Designing a minibinder against ribosomal protein uL24

The target was the bacterial large ribosomal subunit protein uL24.

Target sequence: MAEQTKYQVKCKLVKGDEVVVLTGKSKGETGKIDRVSRKSGKVYVGGVNLAKRHTRPGTTSEEGGILDKAMPLDISNVALVDPKTKKPTRVGYKLQDGKKVRFAKASGTVLS

Starting binder sequence: MSLEEKLQILRNIIVDIKTLIKMFEFFYSSKENGIKELKEIVKDLKEKFKEADDVLDEIYKKLSQ

Backbone model:
């Protein structure tokens, strides 16, 4: 079984990063990344972009109501929250002690 | 580098540009007085457009062979 997924969206964000939603109905909400899907270019952010899901249809819906389901966000719709400024920032890379590390560009804070 | 790899680089640059525009709008709409931050975002956008232009040149050159 050979899987050839050579061309995926490059994403500098990783699980656990604090991010803010830049646009849409969840604009301004923050949360930690639960999952990044490079294949689809989406991220899932804890507690953000919840959709109320009715299992409709007057069918077997005795479950008792509305289920909140985290819906994915485009990676372009979120930005890292700088740990010092608490505002959206970009992720950069630099060498620290001979190792490549991520940093928040606004404050220069190393991220990892 | 293959044509597909160049196209993927371009797609990634486009994602960065989209993010930068949304960040600009976020700072602008949030009523924070961030002229310096807004100018830095514009500078970053200019850099990304330069990168995209370079990739397009490479694609055009490859197609001309």
């Amino acid at each position: 079984m050979a899987e050839q997924t050579k061309y995926q969206v490059k994403c500098k964000l990783v699980k656990g990063d604090e991010v803010v939603v830049l646009t849409g109905k969840s604009k301004g909400e923050t949360g930690k990344i639960d999952r990044v899907s490079r294949k689809s270019g989406k991220v899932y952010v804890g507690g953000v972009n919840l959709a109320k899901r009715h299992t409709r249809p007057g069918t077997t819906s005795e479950e008792g109501g509305i289920l909140d389901k985290a819906m994915p966000l485009d990676i372009s719709n979120v930005a890292l929250v700088d740990p010092k400024t608490k505002k959206p920032t970009r992720v950069g890379y630099k060498l620290q002690d001979g190792k490549k590390v991520r940093f928040a560009k606004a404050s220069g804070t190393v991220l990892s | 580098m293959s044509l597909e790899e160049k196209l993927q680089i371009l797609r990634n640059i486009i994602v960065d540009i989209k993010t930068l525009i949304k960040m600009f709008e976020f700072f602008y709409s949030s009523k924070e007085n961030g002229i310096k931050e807004l100018k830095e975002i514009v500078k970053d956008l200019k850099e990304k457009f330069k990168e995209a232009d370079d990739v397009l040149d490479e694609i055009y050159k490859k197609l001309s062979q």

All structures and binding effects described here were inferred by computation, not observed in experiments.

The first mutant, L38M, was superior by the score and became the parent sequence. Position 38 lies in the binder's second helix, where neither leucine nor methionine made a steady contact with the target. The contacts therefore did not explain the gain.

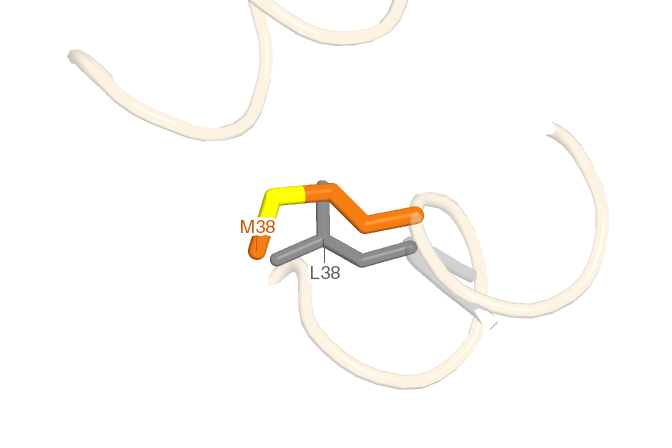
L38M is shown with no target residue near enough to draw, in close-up colours of gray for the old side chain, orange for the new and blue for the target. Throughout, dashed lines are the polar contacts of just the one model drawn; a bond that most other predictions lack is treated as absent in the text.

Q8N, in the first helix, was also superior and was carried forward. The binder's glutamine had only grazed target K6, Y7 and Q8, whereas asparagine rested against Y7. Binder R11 and N12 also gained packing against that tyrosine, and N12 formed a hydrogen bond to it. The shorter amide may have let its neighbors gather around the ring.

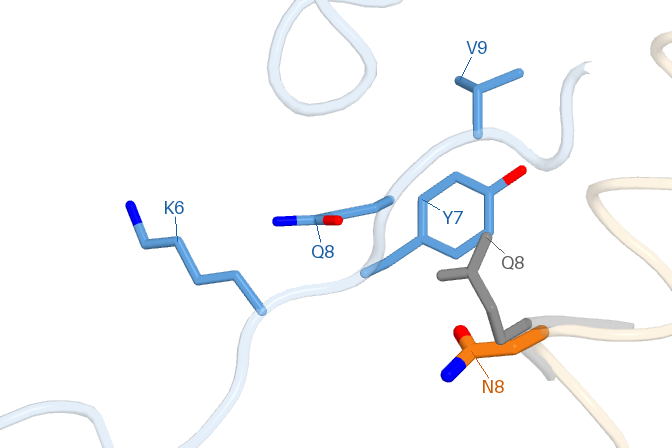
Binder edit Q8N is shown with target K6, Y7, Q8 and V9.

K18E left the score essentially unchanged and was not kept. Both side chains merely brushed target S76 from the first helix, which probably explains why a charge reversal was tolerated. Elsewhere, binder E4 gained a hydrogen bond to target T5, and binder V15 lost its packing against target V9.

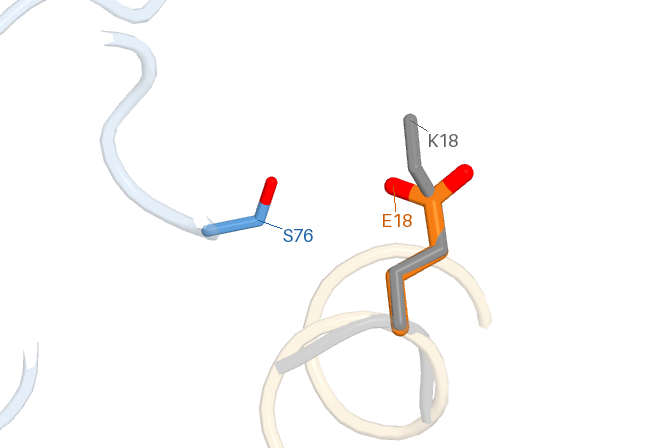
Binder edit K18E is shown with target S76.

The double mutant K22F and D44F was far inferior to the parent sequence. Binder K22, in the first helix, had lain against target L22 and T23 and hydrogen-bonded to S76 and N77. Binder D44, in the second helix, had formed a salt bridge with target R90. Phenylalanine can supply neither kind of polar bond, but the mutant could not be placed on the target with confidence, so its contacts were unknown and neither edit could be singled out.

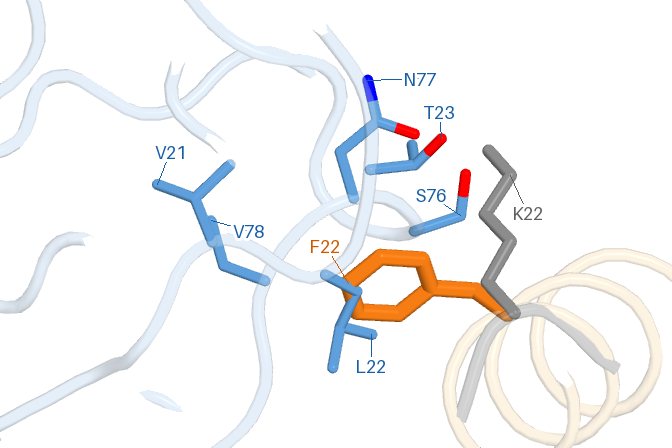
Binder edit K22F, laid onto the earlier design's pose, is shown with target V21, L22, T23, S76, N77 and V78.

G34N together with K48D proved superior by the score, and both edits entered the parent sequence. In the binder's loop, G34 had made no steady contact, while asparagine hydrogen-bonded to target K87. In the second helix, K48 had held a positive charge near target R90, and aspartate removed that likely repulsion without making a lasting contact itself. Salt bridges also appeared from binder D16 to R90 and from binder E32 to K87. Either edit, or both, could have produced the gain.

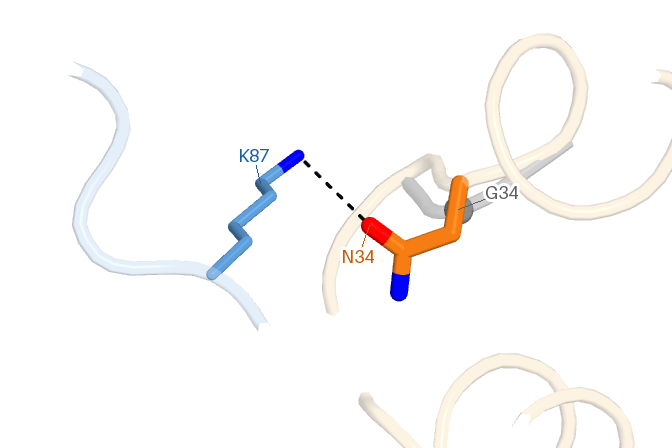
Binder edit G34N is shown with target K87.

With F26S, the design was far inferior. From the first helix, the phenylalanine ring had covered target V20, L22, K27, G28 and P88, while serine scarcely reached L22. Binder S29 also lost its hydrogen bond to target K27. A small polar side chain apparently could not fill this largely nonpolar patch.

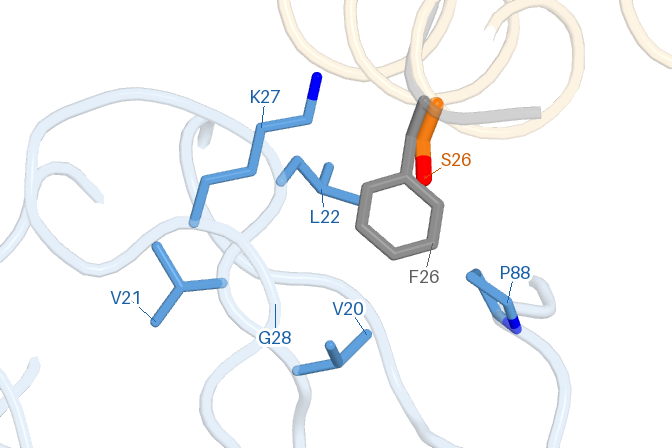
Binder edit F26S is shown with target V20, V21, L22, K27, G28 and P88.

N8Q, which restored the starting residue, was inferior by the score. Glutamine still lay against target Y7 and added a hydrogen bond to the backbone of target Q8, while binder E4 gained a salt bridge with target K6. However, binder N12 lost both its packing and its hydrogen bond to Y7. Both comparisons at position 8 thus suggested that asparagine helped through its neighbor's hold on the tyrosine.

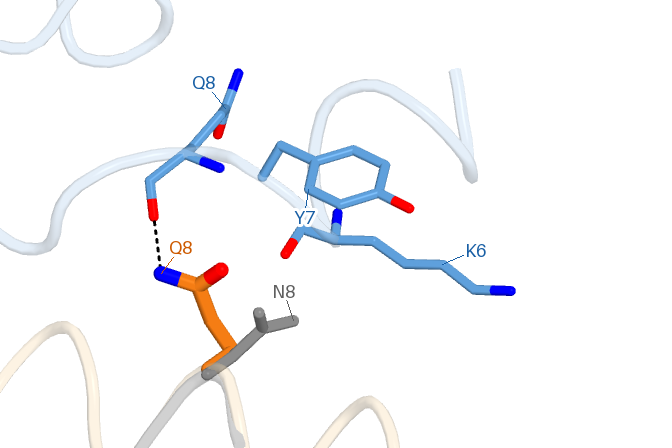
Binder edit N8Q is shown with target K6, Y7 and Q8.

The score hardly moved with E32A, and the parent sequence stayed. The loop glutamate had formed a salt bridge with target K87, and alanine made no steady contact. The bridge seemed dispensable, perhaps because binder N34 and E37 also served that lysine.

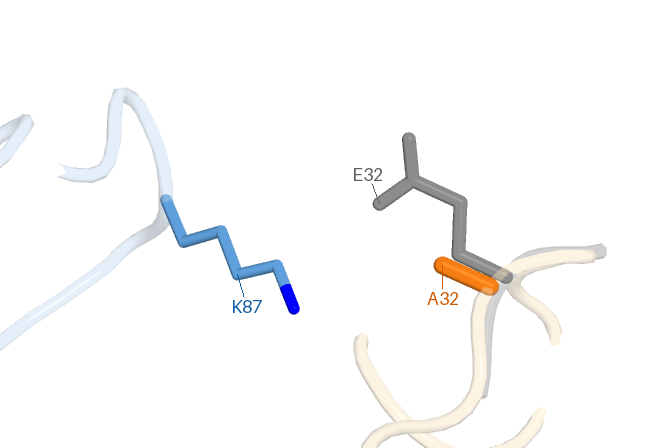
Binder edit E32A is shown with target K87.

Combining N12E with E32Q gave a far inferior mutant. Glutamate at binder position 12 still packed against target Y7 and K10, but lost the hydrogen bonds to Y7 and the K10 backbone. Glutamine at 32 gave up the salt bridge and only skimmed target K87. Since E32A had been tolerated, N12E was the likelier cause, though it was not tested alone. Unlike an amide, a charged carboxylate cannot donate a hydrogen bond.

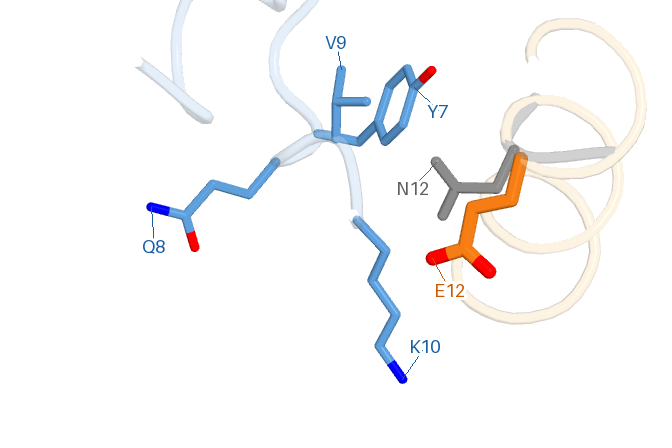
Binder edit N12E is shown with target Y7, Q8, V9 and K10.

The pair F26L and F27L, in the first helix, was far inferior by the score. Leucine at 26 retained target V20 and K27 but lost L22, G28 and P88, and leucine at 27 retained target P88 but lost K87. The hydrogen bond from binder S29 to K27 also disappeared. New contacts, including a salt bridge from binder D44 to target K105, did not compensate. Hydrophobicity alone seemed insufficient without the breadth of the rings, although the two edits could not be separated.

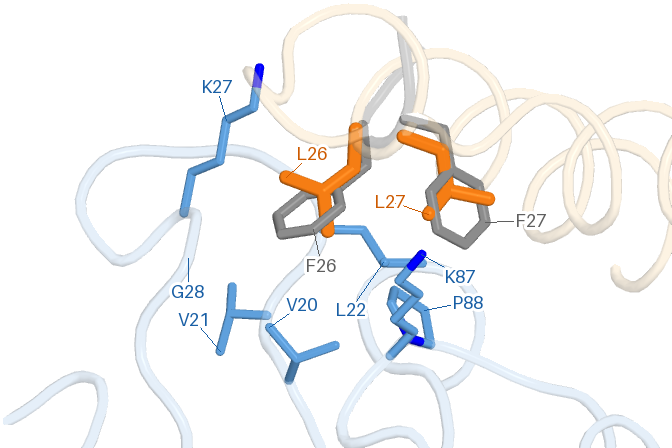
Binder edits F26L and F27L are shown with target V20, V21, L22, K27, G28, K87 and P88.

N34K came out inferior to the parent sequence. Lysine in the binder's loop lay against target K87, replacing a hydrogen bond with a close approach of like charges, and binder F27 lost its packing against K87. Repulsion was a plausible cause.

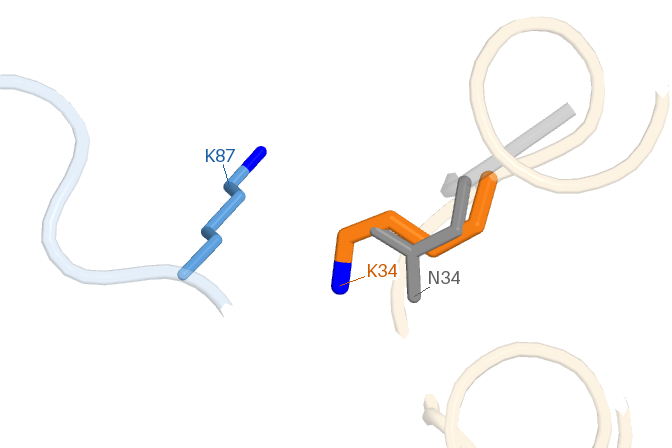
Binder edit N34K is shown with target K87.

By the score, L20W was far inferior. Leucine and tryptophan both rested on target R90 from the first helix, but in the mutant binder D16 lost its salt bridge to R90 and binder M23 lost contact with target A79. The bulky indole probably crowded its neighbors out of position.

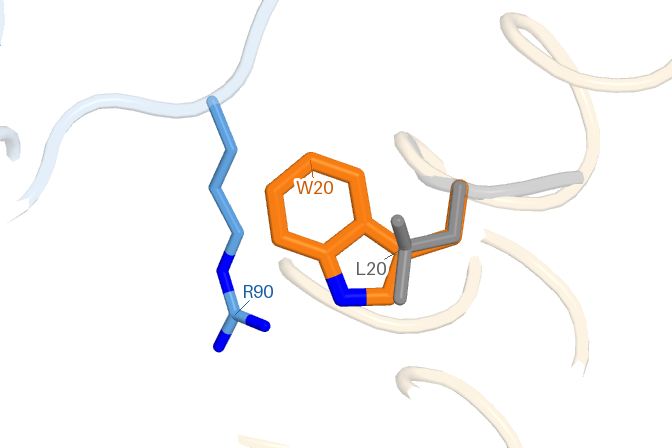
Binder edit L20W is shown with target R90.

S29N was about level with the parent sequence and was not adopted. Serine, at the end of the first helix, had hydrogen-bonded to target K27, which asparagine only brushed. That bond appeared to matter little, suggesting that the F26 mutants had suffered mainly from lost packing.

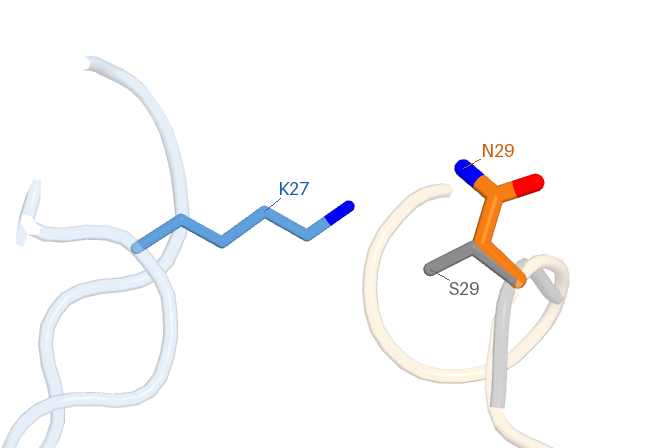
Binder edit S29N is shown with target K27.

E37Q made no appreciable difference to the score, so glutamate stayed. The edit reduced a salt bridge between the second helix and target K87 to a glancing contact. As at binder position 32, a single acidic partner for this lysine seemed expendable.

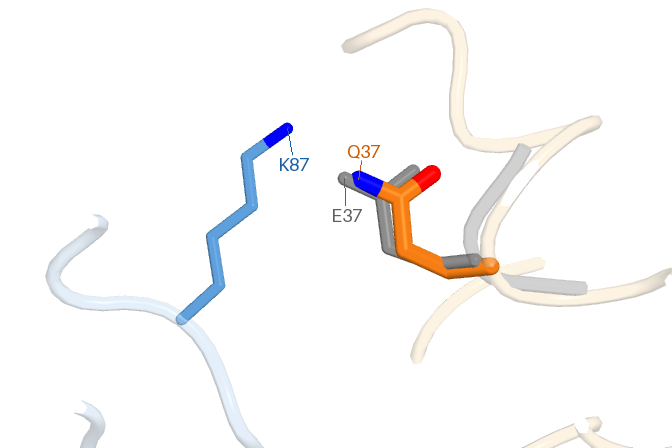
Binder edit E37Q is shown with target K87.

The M23K mutant was far inferior. From the middle of the interface on the first helix, methionine had packed against target L22, A79, P88, T89 and R90. Lysine kept the first three contacts but brought a positive charge close to R90. Placing a charge in nonpolar surroundings, next to another of the same sign, was probably costly.

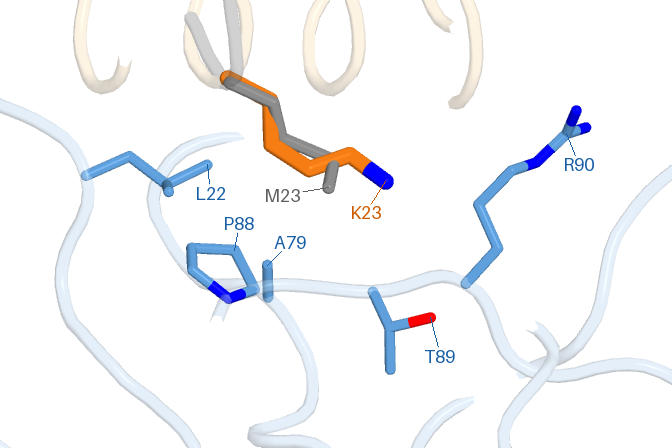
Binder edit M23K is shown with target L22, A79, P88, T89 and R90.

R11V with E37I was far inferior by the score. Valine in the first helix lost the arginine's packing against target Y7, and isoleucine at 37 lost the bridge to target K87. Binder N12 let go of Y7 and picked up target V9, while binder F26 lost target G28. The tolerance of E37Q pointed toward R11V, but isoleucine might have done harm of its own, since both new residues are beta-branched and less suited to helices.

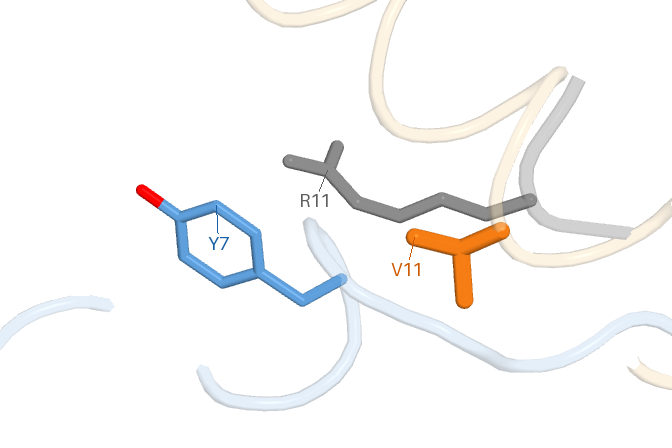
Binder edit R11V is shown with target Y7.

R11Q paired with D16T, both in the first helix, was likewise far inferior. Glutamine preserved packing against target Y7, whereas threonine lost the salt bridge to target R90 and hardly reached it. Binder D48 formed a bridge to R90 instead, without rescuing the design. The loss could have reflected the missing D16 charge, something arginine offered beyond packing, or both.

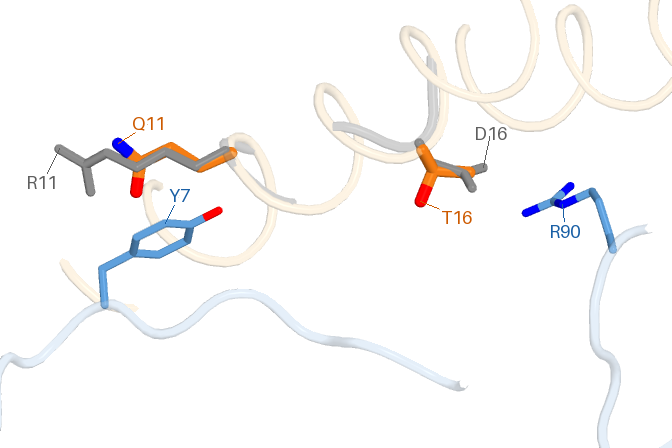
Binder edits R11Q and D16T are shown with target Y7 and R90.

The best design overall carried L38M, Q8N, G34N and K48D. It was far superior to the starting design by the score, and its interface was predicted with confidence.

Final binder sequence: MSLEEKLNILRNIIVDIKTLIKMFEFFYSSKENNIKEMKEIVKDLKEDFKEADDVLDEIYKKLSQ

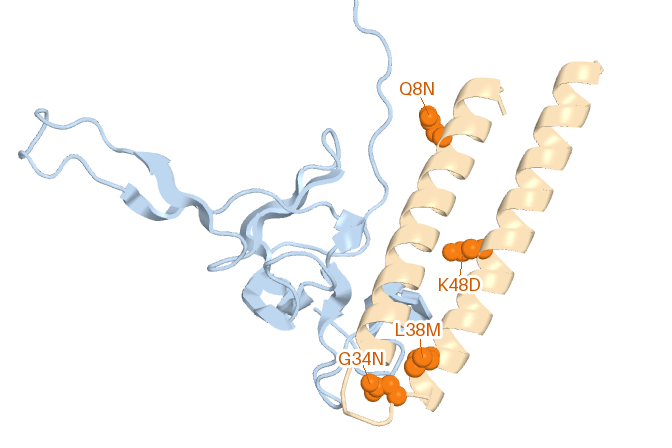
The final complex is shown with the target in pale blue, the binder in pale orange and the side chains that differ from the start as orange spheres.

The predictions favored a nonpolar center on the binder's first helix: aromatic F26 over target V20, L22 and P88, uncharged M23 beside it, and moderately sized L20 against target R90. Around target Y7, they favored the short amide N8, probably supported by N12 with its hydrogen bonds. Binder R11, D16, K22, F27 and D44 also looked worth keeping, though each was changed only in a double mutant.

Near target K87 and R90, the predictions favored neutral polar or acidic partners such as binder N34, D16 and D44, although the bridges from E32 and E37 were individually dispensable. Binder positions 18 and 29 tolerated the edits tried, and M38 was preferred without an evident contact. The changes to avoid for predicted binding were shrinking the aromatic contact at 26, adding bulk at 20, loosening the hold on target Y7, and placing lysine close to target K87 or R90.